The target is a thioesterase domain-containing protein from Actinomycetes, and the sequence shown may be a single domain of it.

Target sequence: MTDTDHNFLTTIGAPLPQADDGHATLTMDADDRHLNDAGTVHGGLLATLVDTTMGAAILSVVDDETPATSQLTVTYLRPGKPGPLTVTATVRKRGDRLTICEAEVKQDGKSLVHALATFALKEN

The site is a face made of beta strands and their adjoining loops, where hydrophobic side chains lie among polar and charged ones. The binder is a 63-residue minibinder with four strands.

Starting binder sequence: MSLFDLSENEVVTTDVDQYFRFDEDGNLVILHKLTINFYRRDGDTITLLKTETEFSRFEVPLD

Predicted complex (target, then binder):
């Protein structure tokens, strides 16, 4: 009964990103549960991975604040397939009301997606 | 301060302009212009207080 309380990242099998000094990385194996009906990696999964990795990058440079995504632009460049995905994210600028981040997902050395996003920081 | 601290008189807008082109080497380049405008609303009057602009250039290497 109580083991049904899973967060979204645990449900999709995404590990915690490694983050330091406004940079974050995440490596994940995509498998059958992550595919769309065409057998390629679901675009929503890729969006989730860049969003979570950018959030981790922000957490590495803030104190007692939680990032919340306000705008996410994802550009899908190539289809993903089962196997290792590598996500990298960087905090570009801490603006007045919004923090700006970029991210990329690679597979086999090729870019699958690029992301540009804005986050609002919420004090804990 | 963040969006969570906006008062009823504050308005923040975002615009993302995205462009695709090829560079001299034939690489696909994605260009973004992110514009964040900050306004104060006083009744029917809206005053622009500040604009933040960020440009991003992302190159997609050819294989």
């Amino acid at each position: 009964m109580t083991d049904t309380d899973h967060n979204f990242l645990t449900t999709i099998g995404a590990p915690l990103p490694q983050a330091d000094d406004g940079h974050a990385t995440l490596t994940m194996d995509a498998d059958d549960r992550h595919l769309n009906d065409a057998g390629t990696v679901h675009g929503g999964l890729l969006a989730t991975l860049v969003d979570t990795t950018m959030g981790a990058a922000i957490l590495s440079v803030v104190d007692d604040e939680t990032p919340a995504t306000s705008q996410l632009t994802v550009t899908y460049l190539r289809p993903g397939k089962p196997g290792p995905l590598t996500v990298t994210a960087t905090v570009r600028k801490r603006g007045d009301r919004l923090t700006i981040c970029e991210a990329e997902v690679k597979q086999d050395g090729k870019s699958l997606v690029h992301a540009l996003a804005t986050f609002a920081l919420k004090e804990n | 301060m963040s969006l969570f601290d906006l008062s009823e008189n504050e308005v923040v807008t975002t615009d993302v302009d995205q462009y695709f082109r090829f560079d001299e080497d034939g690489n696909l380049v994605i260009l973004h212009k992110l514009t964040i405008n900050f306004y104060r609303r006083d009744g029917d009057t809206i005053t622009l207080l500040k604009t933040e602009t960020e440009f991003s250039r992302f190159e997609v290497p050819l294989d």

All structures and binding outcomes here are computational estimates, and none has been measured. Each mutant is made from, and compared with, the best design so far, called the working design.

Q: What does L28F do in the binder's third strand?

A: It is predicted to be harmless, but brings no gain and is not kept. Leucine and phenylalanine both only graze target Leu77, so the larger ring appears to find nothing more to cover.

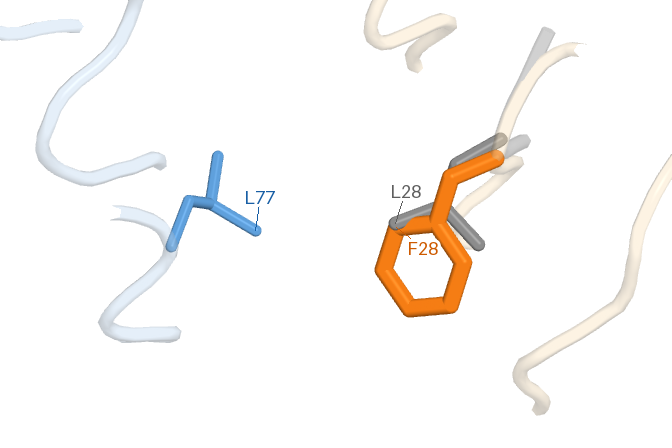
L28F beside target Leu77, with the old side chain in gray, the new one in orange and the target in blue. Each close-up shows one of several predicted models, with close polar atoms joined by dashes; the text counts only contacts that most of the models share.

Q: How does H32L with E54D fare?

A: This mutant comes out behind in the prediction and is dropped. In the working design, binder His32 rests against target Leu116, while binder Glu54, in the fourth strand, lies against target Ile100 and forms a salt bridge with Arg92. The mutant cannot be placed reliably on the target, so its contacts are unknown and neither mutation can be singled out.

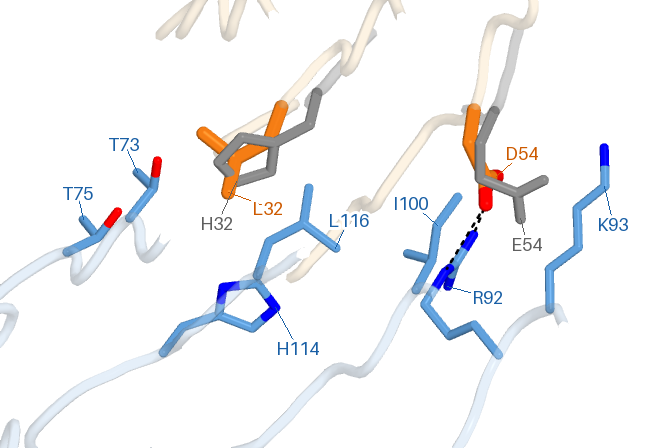
E54D and H32L, with target residues including Arg92, Ile100 and Leu116.

Q: What about L28Q with E54Y?

A: The pair is predicted to be helpful and enters the working design. Binder Tyr54 gives up the salt bridge but still lies against target Arg92 and Ile100, and it also reaches Leu116 and hydrogen-bonds to Glu102. A ring tipped with a hydroxyl plausibly suits this partly hydrophobic, partly charged patch. Binder Gln28 has no lasting contact, and binder Ser2 loses its hold on target Arg97 and Leu121. This comparison cannot divide the credit between the mutations.

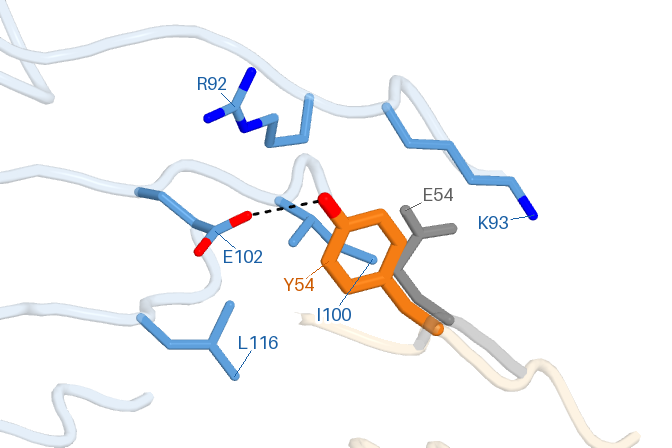
E54Y among target Arg92, Ile100, Glu102 and Leu116.

Q: What happens with V11I and K50E together?

A: They come out far ahead in the prediction, and both are carried forward. Binder position 11, in the second strand, makes no consistent contact before or after. In the fourth strand, binder Lys50 pairs with target Asp96, whereas Glu50 pairs with neighboring target Arg97, which loses its bridge to binder Glu10. The new pairing may contribute, but it also puts a negative charge against Asp96, and the contacts do not readily explain so large a gain.

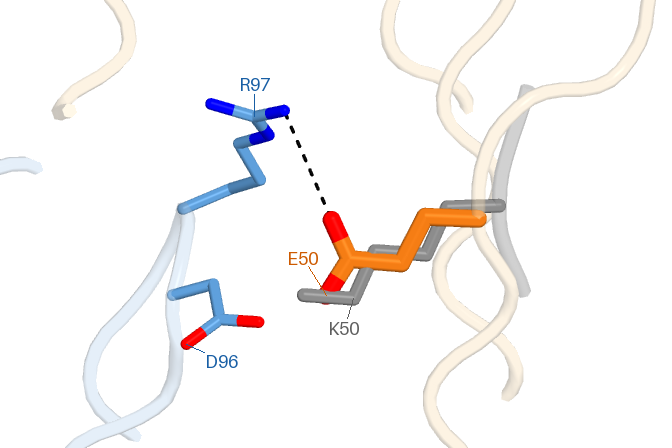
K50E beside target Asp96 and Arg97.

Q: What is the effect of D5I in the first strand?

A: It is predicted to be helpful and is kept. Neither side chain holds a contact with the target, so the effect may be indirect, perhaps through isoleucine's greater preference for strands. Elsewhere, binder Phe4 meets target Ser70, binder Val12 meets target Leu98, and binder Glu10 regains its bridge to target Arg97. Binder Ser2 and Leu3 lose contacts.

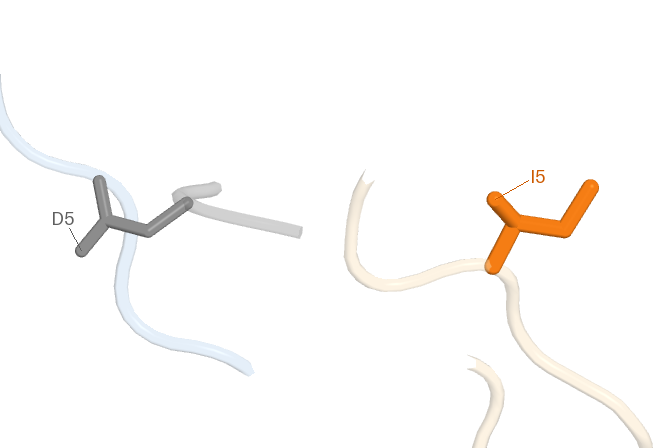
D5I, with the old binder laid onto the new pose and no target residue near enough to draw.

Q: How do E50D and D63E, which both preserve charge, compare with the working design?

A: The prediction is about level, so neither is adopted. The shorter binder Asp50 loses the bridge to target Arg97 while staying near the negative Asp96. At the binder's tail, Asp63 only brushes target Lys110, whereas Glu63 lies against it and forms a salt bridge with target Arg78. A loss and a gain may cancel, or both may matter little.

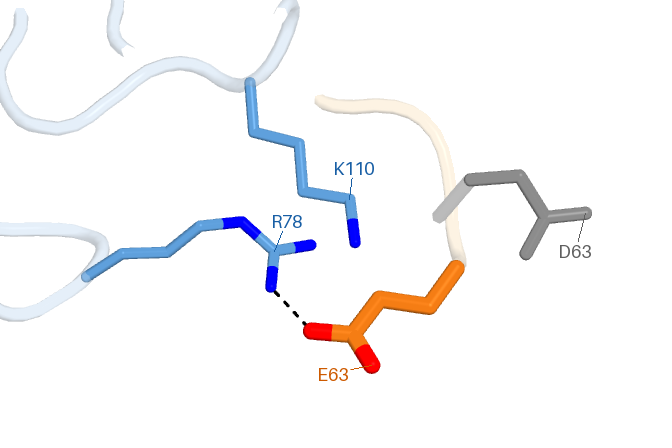
D63E near target Arg78 and Lys110.

Q: What comes of L34I with Y54D?

A: The combination is predicted to be harmful and is set aside. Binder Leu34, in the third strand, sits against target Ile100 and Thr118, but Ile34 meets Leu116 instead. Binder Asp54 forms a salt bridge with target Arg92, yet loses the tyrosine's packing and its hydrogen bond to Glu102. Poorer coverage around target Ile100 is a plausible cause, and either mutation could be responsible.

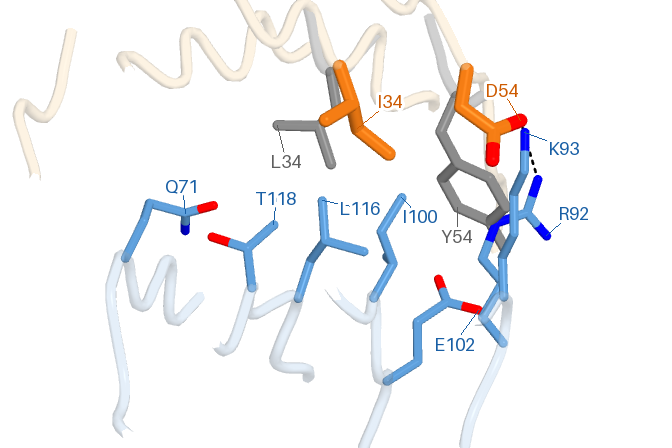
Y54D and L34I, with target residues including Arg92, Ile100, Leu116 and Thr118.

Q: And L34D with E52P?

A: This mutant falls far behind in the prediction and is discarded. Beforehand, binder Leu34 covers target Ile100 and Thr118, and binder Glu52 just skims Gly95. Afterward there is no dependable model of the complex. A charge facing a hydrophobic patch could be costly, and so could a proline that interrupts the fourth strand's backbone hydrogen bonds.

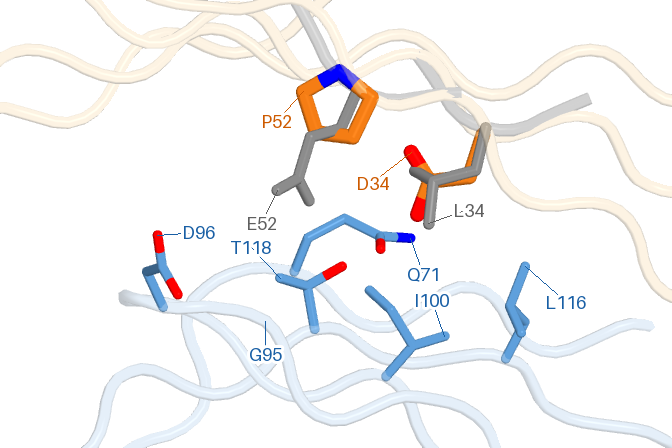
L34D and E52P, with target residues including Gly95, Ile100 and Thr118.

Q: What does S2E do near the start of the chain?

A: It leaves the prediction essentially unchanged, and serine stays. Both side chains rest against target Gln71, and the added charge finds no salt-bridge partner.

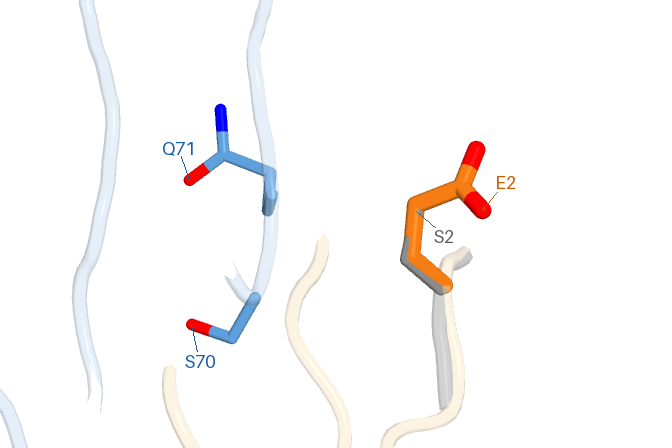
S2E beside target Ser70 and Gln71.

Q: How does F38M fare in the third strand?

A: It is predicted to be harmless, though it is not adopted. Binder Phe38 touches target Arg97 and Leu98, while Met38 keeps only Arg97. Meanwhile, the hydrogen bond to target Glu102 passes from binder Tyr54 to Ser56. A flexible hydrophobic side chain seems an adequate substitute for the ring here.

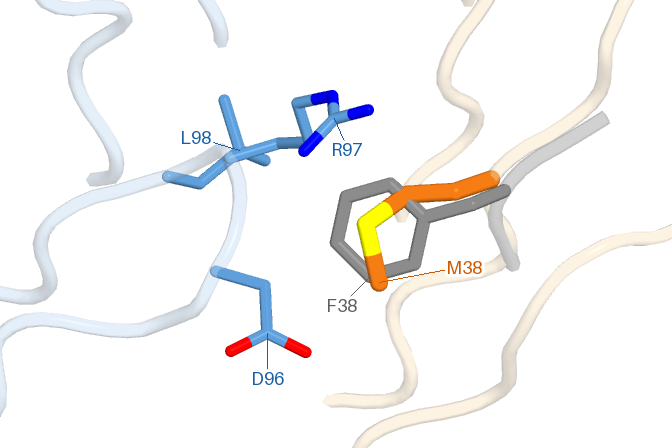
F38M near target Asp96, Arg97 and Leu98.

Q: What about F58Q in the fourth strand?

A: It comes out behind in the prediction, so phenylalanine remains. Binder Phe58 lies against target Glu104 and His114. Gln58 keeps His114 but trades Glu104 for target Leu77, which loses its contact with binder Val60. The broad ring probably covers this surface better than a smaller, polar amide does.

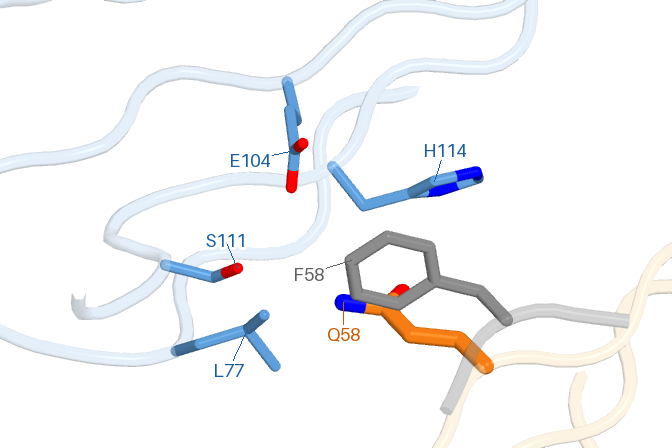
F58Q among target Leu77, Glu104, Ser111 and His114.

Q: What happens when Q28L restores the starting residue?

A: The reversal is predicted to be helpful and joins the working design. Neither residue stays in touch with the target in this comparison, so direct contacts do not explain the gain. Elsewhere, binder Ile36 reaches target Ile100, and binder Glu10 loses its bridge to Arg97. Since phenylalanine also matches leucine here, a hydrophobic residue may support the binder's own fold. The result also suggests that E54Y drove the earlier gain with L28Q, although the surrounding sequence now differs.

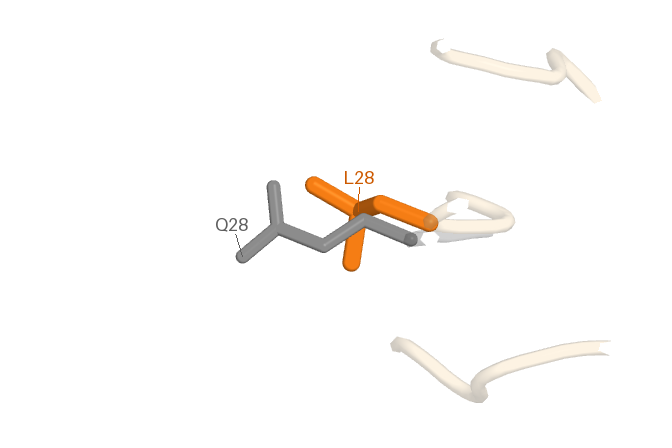
Q28L, with no target residue close enough to show.

Q: What is the effect of H32D in the third strand?

A: The mutant runs about even in the prediction and is not kept. Aspartate rests against target Leu116 as histidine does, so that contact does not appear to need a ring. Among other shifts, binder Ser56 gains a hydrogen bond to target Glu102.

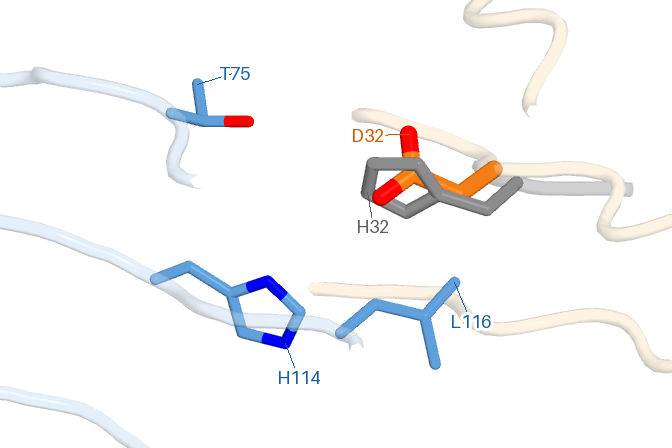
H32D near target Thr75, His114 and Leu116.

Q: What does the charge reversal R40E do?

A: It is predicted to be harmless, and the working design stands. Neither side chain at this third-strand position engages the target consistently, which probably explains the indifference.

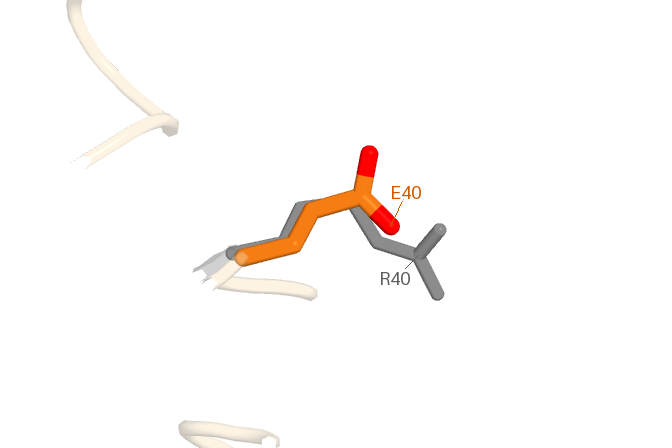
R40E, with no target residue in drawing range.

Q: And Y19E together with R40E?

A: The prediction again hardly moves, and neither is retained. Binder position 19, in the second strand, lacks a lasting target contact before and after, as does position 40. A hydrogen bond appears between binder Ser56 and target Glu102 without evident benefit.

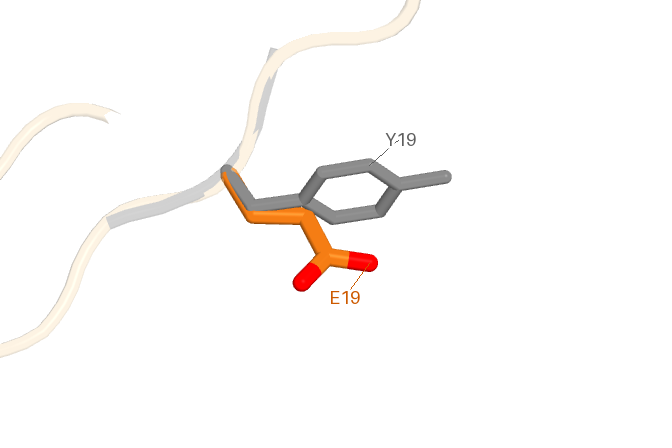
Y19E, with no target residue near enough to draw.

Q: How does L34Q with F58M fare?

A: The pair is predicted to be very harmful and is rejected. Binder Gln34 hydrogen-bonds to target Gln71 but abandons the leucine's contacts with Ile100 and Thr118. Binder Met58 keeps target Glu104 and His114 and swaps Ser111 for Leu77. Binder Glu50, Glu52 and Tyr54 also lose their polar links to target Arg97, Lys93 and Glu102, respectively. Lost hydrophobic packing at position 34 would fit the other mutants there, but F58M may share the blame.

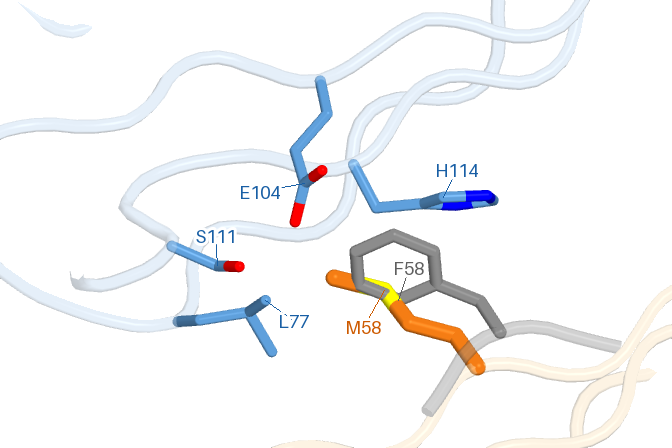
F58M among target Leu77, Glu104, Ser111 and His114.

Q: What comes of combining H32D and R40E?

A: Together they are predicted to be neutral, as each is alone, and they are not kept. Binder Asp32 preserves the contact with target Leu116, and position 40 still has no regular partner. Added contacts from binder Ser56 and Phe58 bring no clear advantage.

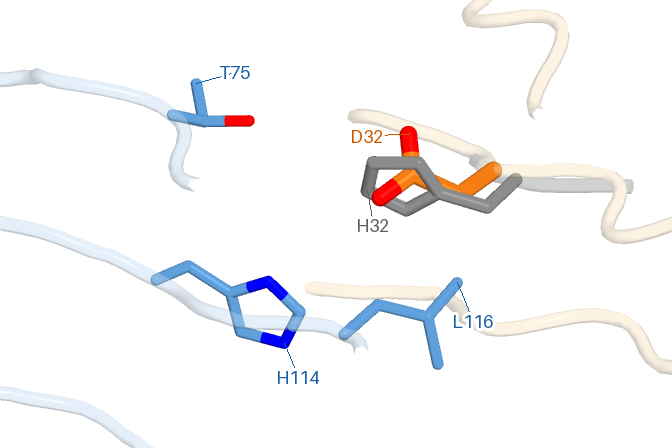
H32D beside target Thr75, His114 and Leu116.

Q: What does D63N do at the binder's tail?

A: It is predicted to be harmless, and aspartate stays. Binder Asp63 forms a salt bridge with target Lys110 in the current working design, while the uncharged Asn63 holds no contact. That bridge seems to contribute little, perhaps because chain ends tend to be mobile and exposed to water.

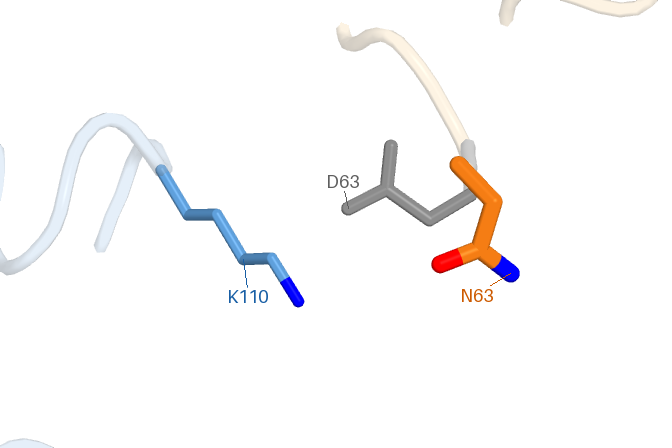
D63N near target Lys110.

Q: Which design is best overall?

A: The one carrying D5I, V11I, K50E and E54Y, with leucine back at position 28. It comes out far ahead of the start in the prediction, and its interface is modelled with confidence.

Final binder sequence: MSLFILSENEIVTTDVDQYFRFDEDGNLVILHKLTINFYRRDGDTITLLETETYFSRFEVPLD

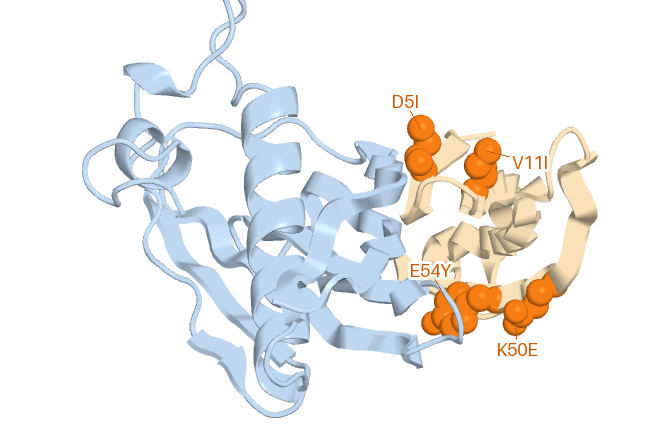
The final complex, with the target in pale blue, the binder in pale orange and the side chains that differ from the start as orange spheres.

Q: What does this target want from a binder?

A: The predictions favor hydrophobic coverage of the target's strands. Binder Leu34 covers target Ile100 and Thr118, supported by binder Ile36 and Val12 around target Leu98. They also favor aromatic side chains on the fourth strand: binder Tyr54 lies over target Arg92 and Ile100 and hydrogen-bonds to Glu102, while binder Phe58 covers target Glu104, Ser111 and His114.

At the edge, the favored design pairs binder Glu50 with target Arg97, though that gain is shared with Ile11. Binder Ile5 and Leu28 are preferred without lasting target contacts, so positions away from the interface deserve attention too. Binder positions 2, 19, 38, 40 and 63 tolerate the substitutions tried, and position 32 accepts aspartate.

The predictions argue against glutamine at binder position 58. They also discourage replacing Leu34, especially with a polar or charged residue, and placing aspartate at 54 or proline at 52, although those warnings all rest on double mutants.